# Side-chain changes in a helical minibinder against a BAG domain

The target, from a BAG domain-containing protein of Ancylostomatidae: MAKKMEKRLLRFTETCMKHLEALDGLNINGELTTEQQALRNREKRKSLVDGINSLLNGNDKQVRRLEEYRKKLQGEIIE

The 81-residue starting binder: MSVEESKEDLKEALAEFKEDFKEASELFEEIIENPEDALADFKDEPKGIKILAEMYKTLSAEFFEIVEEIEEEIEEDEEED

Backbone model:
Amino acid sequence: MAKKMEKRLLRFTETCMKHLEALDGLNINGELTTEQQALRNREKRKSLVDGINSLLNGNDKQVRRLEEYRKKLQGEIIE
Amino acid sequence: MSVEESKEDLKEALAEFKEDFKEASELFEEIIENPEDALADFKDEPKGIKILAEMYKTLSAEFFEIVEEIEEEIEEDEEED
Repeated sequence: MAKKMEKRLLRFTETCMKHLEALDGLNINGELTTEQQALRNREKRKSLVDGINSLLNGNDKQVRRLEEYRKKLQGEIIE
Repeated sequence: MSVEESKEDLKEALAEFKEDFKEASELFEEIIENPEDALADFKDEPKGIKILAEMYKTLSAEFFEIVEEIEEEIEEDEEED
């Protein structure tokens, strides 16, 4: 894997992790928040967290597929 | 596994990655564009909306850099045909 691509993939992972921490730290309910609104707030935060986790999984899959592809390419050329 | 099978696996994974990002981006955009439907603290404190907007901007920029570079690598292999 080229160093430039590897760096971008690692940075994306770090960014996703930072955003998960930021979402966990958001104050989504106050003292005046109704039970109904609290449920909606939790659901919206969960959807964002689920979306970011899906991106982390997709990024990991891209890393594996790219490494496999480059190794196959390299093996054919070196022959 | 052949080079062609590995390339096809990479293309398939990239398509899934794009779909995942599309779904995530729609969630961010819905919240940013509809502040009244945002989390309760966001309605009373615009700081939370700014945080989400910055998160979306950062994720989007990094995502498209990755996609563009992977597509360029695949395209170079297929020869700029």

The site was largely helical, with the target's F12, L23, L48 and L55 offering nonpolar surface and its R8, R11, K61 and R70 offering positive charge. The binder lay against it mainly through helices 1 and 3. All structures and binding effects described here were predicted, not measured. Each variant was compared with the parent sequence, meaning the best design up to that point.

## F28W

F28W left the modelled interaction about as strong as before and was not kept. In binder helix 1, F28 had rested on the target's L48, and the larger indole also reached H19 and L23. Meanwhile the binder's M55 lost L23 and its E65 lost a salt bridge to R11, which may have offset the gain.

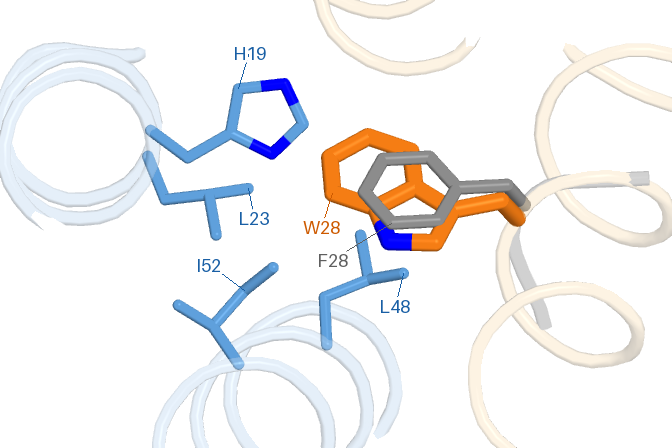
F28W beside target H19, L23, L48 and I52, with the old side chain gray, the new one orange and target residues blue. Throughout, dashed lines are the polar contacts of just the one model drawn; the text follows the consensus of the predictions, so the two can differ.

## A40G

With A40G, predicted binding was essentially unchanged, and the parent stayed. This binder loop alanine only grazed the target's I28, T33, Q37 and N41, and glycine still brushed the last two. The methyl group apparently contributed little.

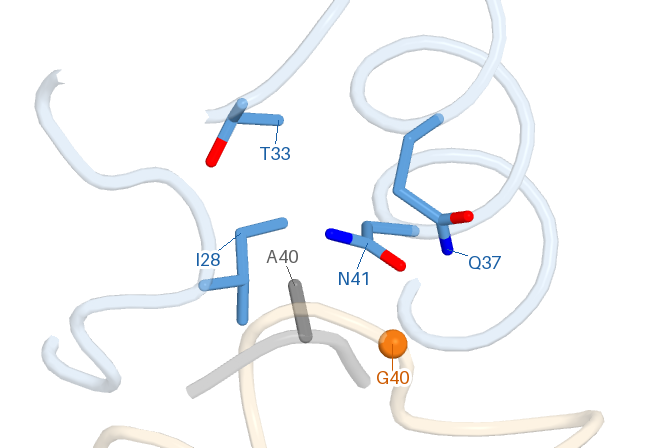
A40G near target I28, T33, Q37 and N41.

## E69D

E69D strengthened the modelled interaction and was carried forward. The helix 3 glutamate had formed salt bridges with the target's K4 and R8. Aspartate, one methylene shorter, gave up K4 but kept the R8 bridge and the packing against M5 and R8. Farther along, binder M55 gained a backbone hydrogen bond with target H19. A shorter acid may hold R8 at less cost in flexibility, though the contacts alone do not explain the gain.

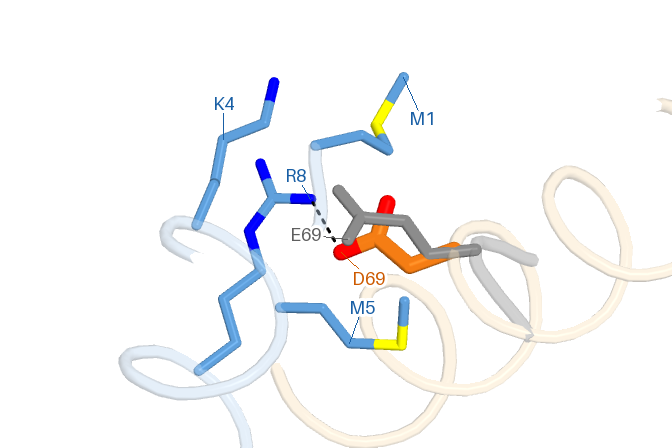
E69D with target M1, K4, M5 and R8.

## F28Y + D41K + F63M

The modelled interaction became much weaker with F28Y + D41K + F63M. No reliable binding arrangement emerged, so the new contacts are unknown. Binder F28 and F63 had covered the target's L48 and F12, while loop residue D41 hardly met I28. Burying a hydroxyl or losing an aromatic pairing could be costly, as could the charge reversal, but the effects cannot be separated.

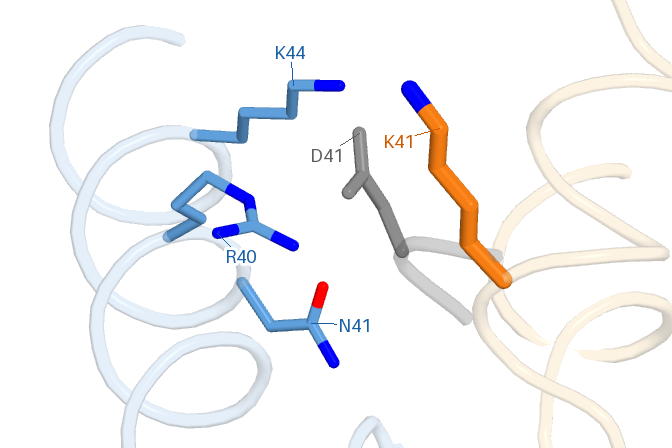
D41K, with the variant laid onto the earlier design's pose, near target R40, N41 and K44.

## L10W + A13Q + M55H + T58N

L10W + A13Q + M55H + T58N sharply weakened predicted binding and left the binder's placement uncertain. Its L10 had nestled against target R65, L66 and Y69, and its A13 against K61 and Q62, so larger residues may have crowded helix 1. In helix 3, histidine replaced a methionine that covered target H19, A22 and L23, whereas T58 had been marginal.

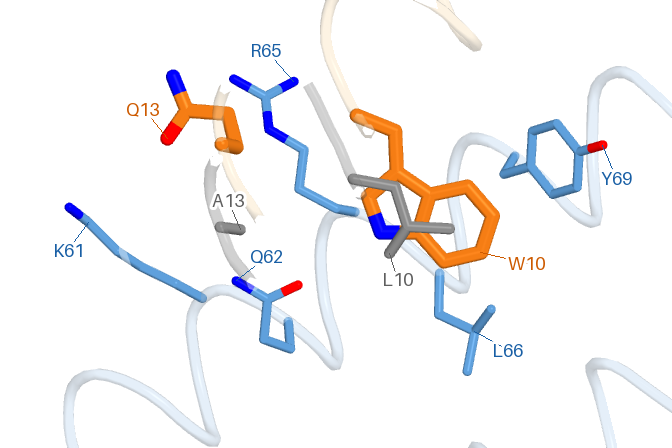
L10W and A13Q with target K61, Q62, R65, L66 and Y69.

## L27M + I66W + E73W

For L27M + I66W + E73W, the modelled interaction was far weaker, without a dependable pose. Binder L27 had touched the target's S47, I66 had fitted against R8, L9 and F12, and E73 had paired with R70. Two bulky indoles may not fit along this part of helix 3, and one of them removed the acid needed for that salt bridge.

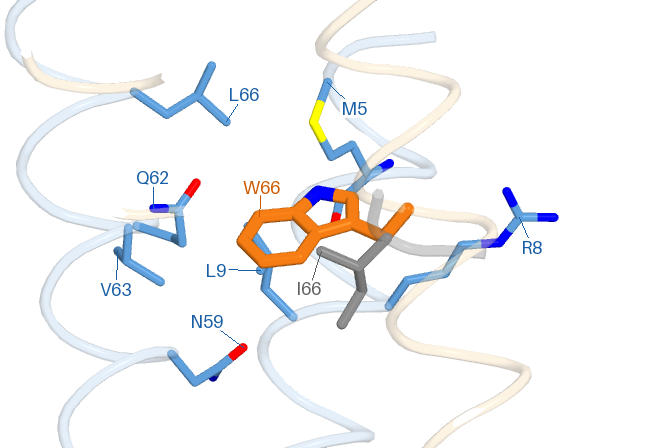
I66W, with the variant superposed on the earlier pose, among target M5, R8, L9, Q62 and L66.

## S6W + F17Q + I70T

S6W + F17Q + I70T gave a much weaker modelled interaction and no trustworthy complex. Binder S6 had hydrogen-bonded to the backbone of target Y69, F17 had lain among F12, L55, G58, N59 and Q62, and I70 had met M5 and Q62. Losing the well-enclosed phenyl ring is a plausible cause, although the serine hydroxyl and some of the nonpolar surface at 70 went with it.

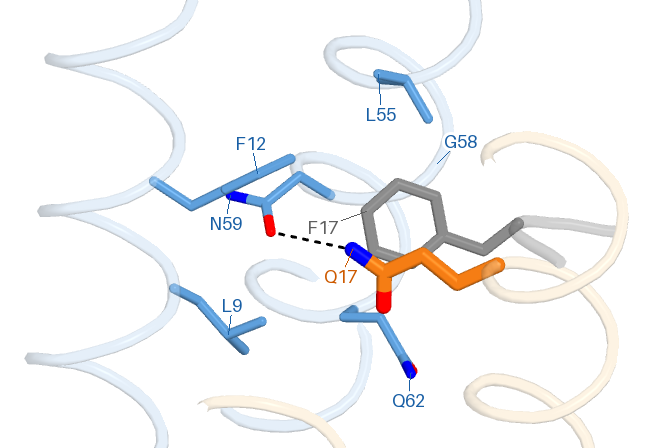
F17Q amid target F12, L55, G58, N59 and Q62.

## M55I

M55I made no clear difference to predicted strength and was set aside. The branched isoleucine kept helix 3 against target H19 and L23, but lost A22 and the backbone hydrogen bond with H19. Binder T58 picked up a hydrogen bond to H19 and L59 reached I52, perhaps compensating.

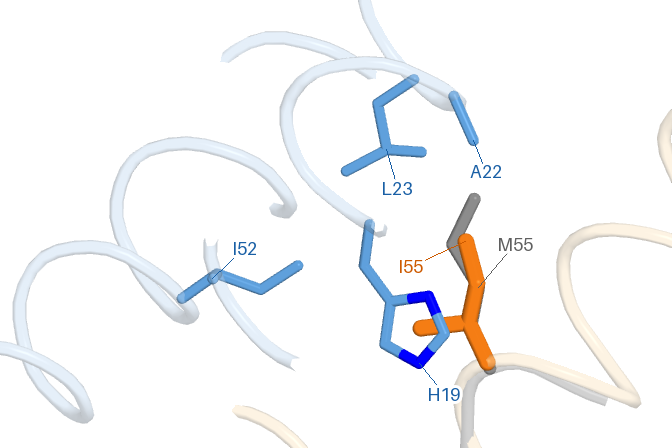
M55I facing target H19, A22, L23 and I52.

## L14Q + A24E + F28L + L59M

Predicted binding fell steeply with L14Q + A24E + F28L + L59M, and the binder could not be placed with confidence. Its L14 had contacted target Q62, F28 had contacted L48, and L59 had lain on F12 and H19. Binder A24 had faced G51 and L55, where a carboxylate would probably be buried without a partner, though any of the changes could have contributed.

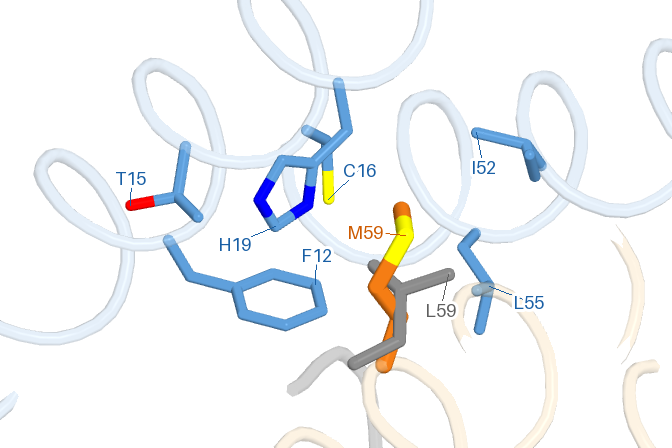
L59M near target F12, H19, I52 and L55.

## A13L + L14F + E45W + E73V

A13L + L14F + E45W + E73V made the modelled interaction much weaker, with no credible docking. The first two changes enlarged helix 1 residues that had sat against target K61 and Q62. The others removed binder acids, E45 from a loop beside target N27 and E73 from its salt bridge with R70. Crowding and lost charge are both possible explanations.

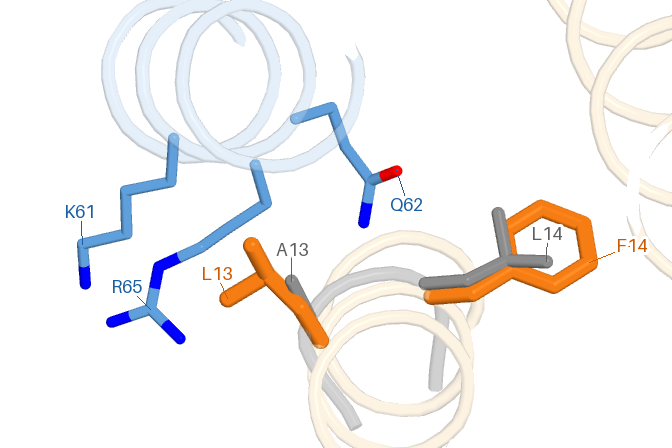
A13L and L14F opposite target K61, Q62 and R65.

## K43R + L59Y + E72L

With K43R + L59Y + E72L, the modelled interaction weakened greatly and its geometry was unresolved. Binder K43 and E72 had only skimmed the target's L32 and M1. That puts suspicion on L59Y, which brought a larger, hydroxyl-bearing ring to the spot against target F12 and H19, but it was not tested alone.

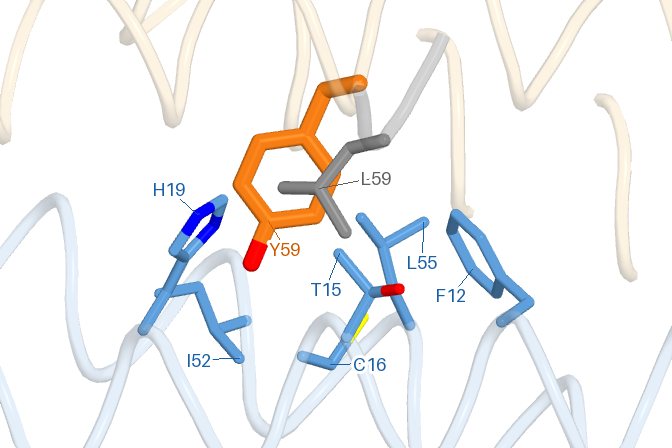
L59Y beside target F12, T15, H19 and I52.

## V3A + A13S + A24L + A38E

V3A + A13S + A24L + A38E produced a stronger modelled interaction and became the parent sequence. Binder L24 added target L48 and I52 to the G51 and L55 that alanine had touched, apparently filling nonpolar space. S13 stayed small while adding a hydrogen bond to target Q62. A3 gave up target L73 but made a backbone hydrogen bond with E76, and E38 in helix 2, like the alanine before it, had no lasting contact. Elsewhere, binder T58 gained a hydrogen bond to H19 and L14 left Q62. The credit belongs to the set as a whole.

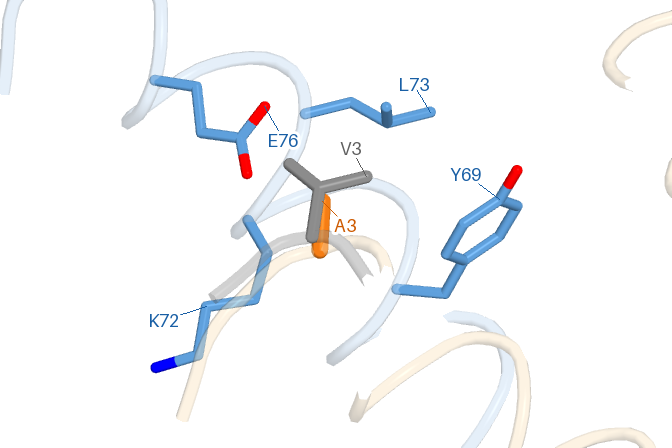
V3A with target Y69, K72, L73 and E76.

## E62Q

Predicted strength held about level with E62Q, which was not adopted. The amide preserved this helix 3 residue's packing on target R11, F12 and T15 and its hydrogen bond to T15, although binder T58 lost its bond to H19. Shape and hydrogen bonding seemed to matter more here than charge.

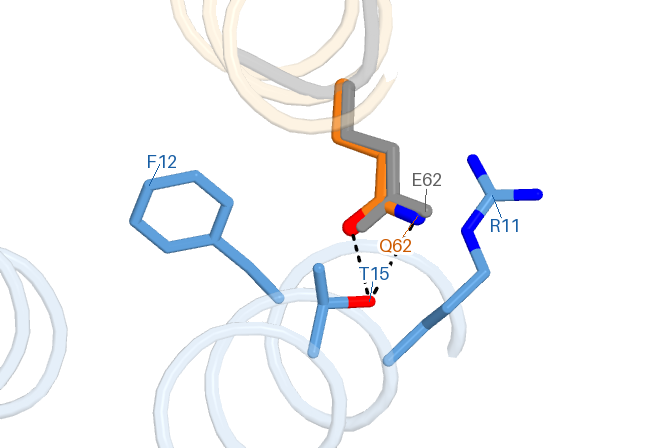
E62Q against target R11, F12 and T15.

## E76K

E76K had no appreciable effect on the modelled interaction, so the parent was retained. Neither glutamate nor lysine at this position, late in binder helix 3, stayed in touch with the target, which probably explains why reversing the charge mattered so little.

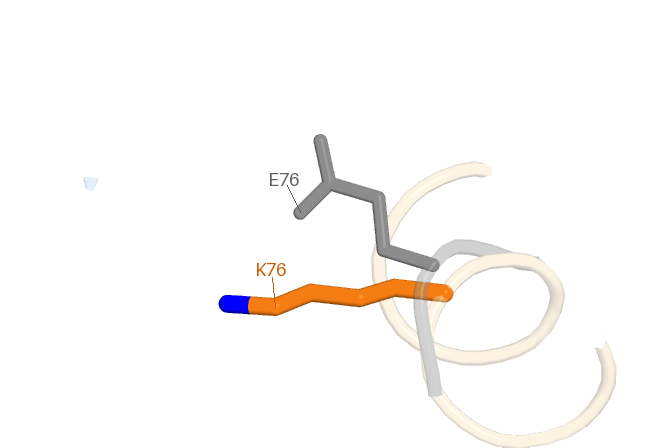
E76K on the binder, with no target residue close enough to draw.

## L59K

L59K alone made the modelled interaction far weaker, leaving no convincing pose. The binder's leucine had packed against target F12, H19 and I52, and lysine would bring a charge into that largely nonpolar pocket. The earlier variants with methionine or tyrosine here also fared badly, consistent with a need for leucine's shape, though both carried other changes.

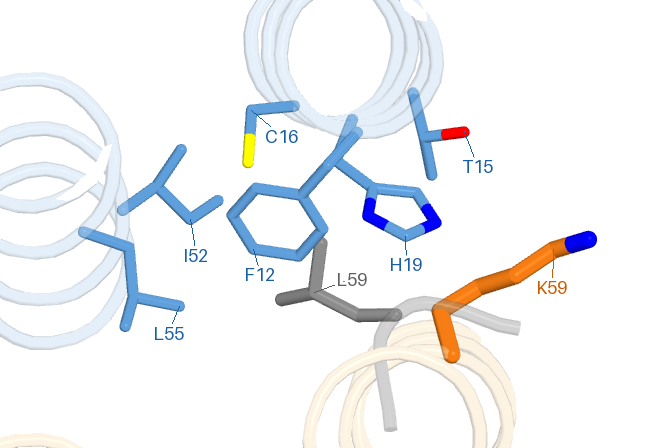
L59K among target F12, H19, I52 and L55.

## M1S + E30Q + A40G

The modelled interaction grew stronger with M1S + E30Q + A40G, and all three were kept. At the binder's N-terminus, methionine had scarcely reached target K72, whereas serine hydrogen-bonded to target E76. Position 30 made no persistent contact either way. Next to G40, binder L39 gained a backbone hydrogen bond with target N41, while L27 lost L48 and I31 lost K44. A40G had been neutral by itself in an earlier parent, so the gain may have come from the other changes or from the combination.

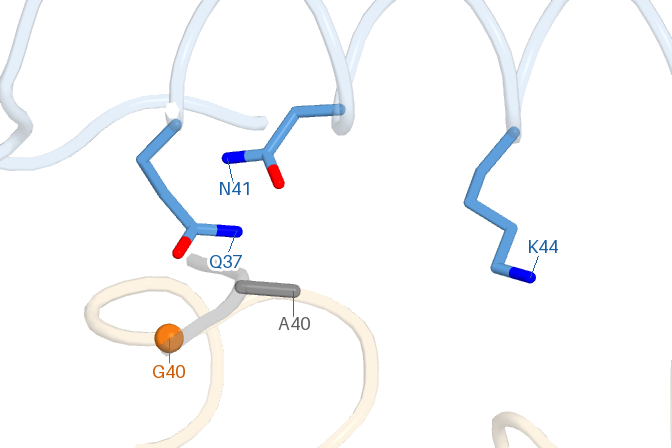
A40G near target Q37, N41 and K44.

## The resulting design and what the target favors

The best design overall carried M1S + V3A + A13S + A24L + E30Q + A38E + A40G + E69D. Its modelled interaction was much stronger than the starting binder's, and its interface was confidently predicted.

Its sequence: SSAEESKEDLKESLAEFKEDFKELSELFEQIIENPEDELGDFKDEPKGIKILAEMYKTLSAEFFEIVEDIEEEIEEDEEED

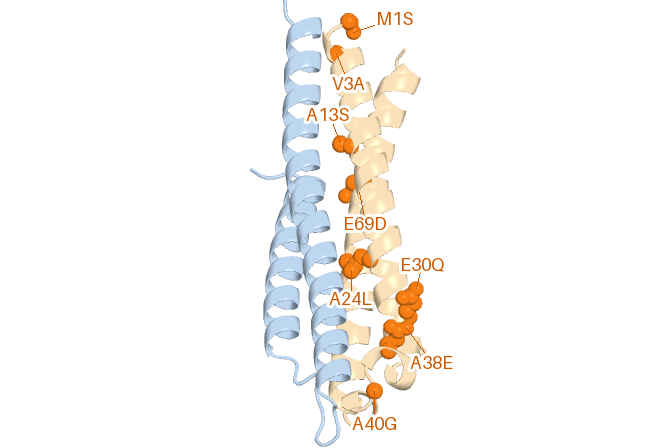
The final complex, with the target pale blue, the binder pale orange and side chains that differ from the start as orange spheres.

The predictions favor a nonpolar center, with binder F17, L59, F63 and I66 around target F12, and L24 and F28 along the stretch from L48 to L55. Binder L10 adds packing against L66 and Y69. Position 28 tolerated tryptophan and position 55 isoleucine, without benefit.

Around that center, the models favor small hydrogen-bonding residues at binder positions 1, 6 and 13, and acids facing the target's basic side chains: D69 and E65 at R8, E73 at R70, E16 at K61 and, in the final model, E38 at K44. Position 62 accepted either an acid or an amide.

The clearest thing to avoid is a positive charge at binder position 59. Bulky residues at 6, 10, 13 or 66, polar ones at 17 or 24, and loss of the acid at 73 also look unfavorable in the predictions, though that evidence came only from combined changes.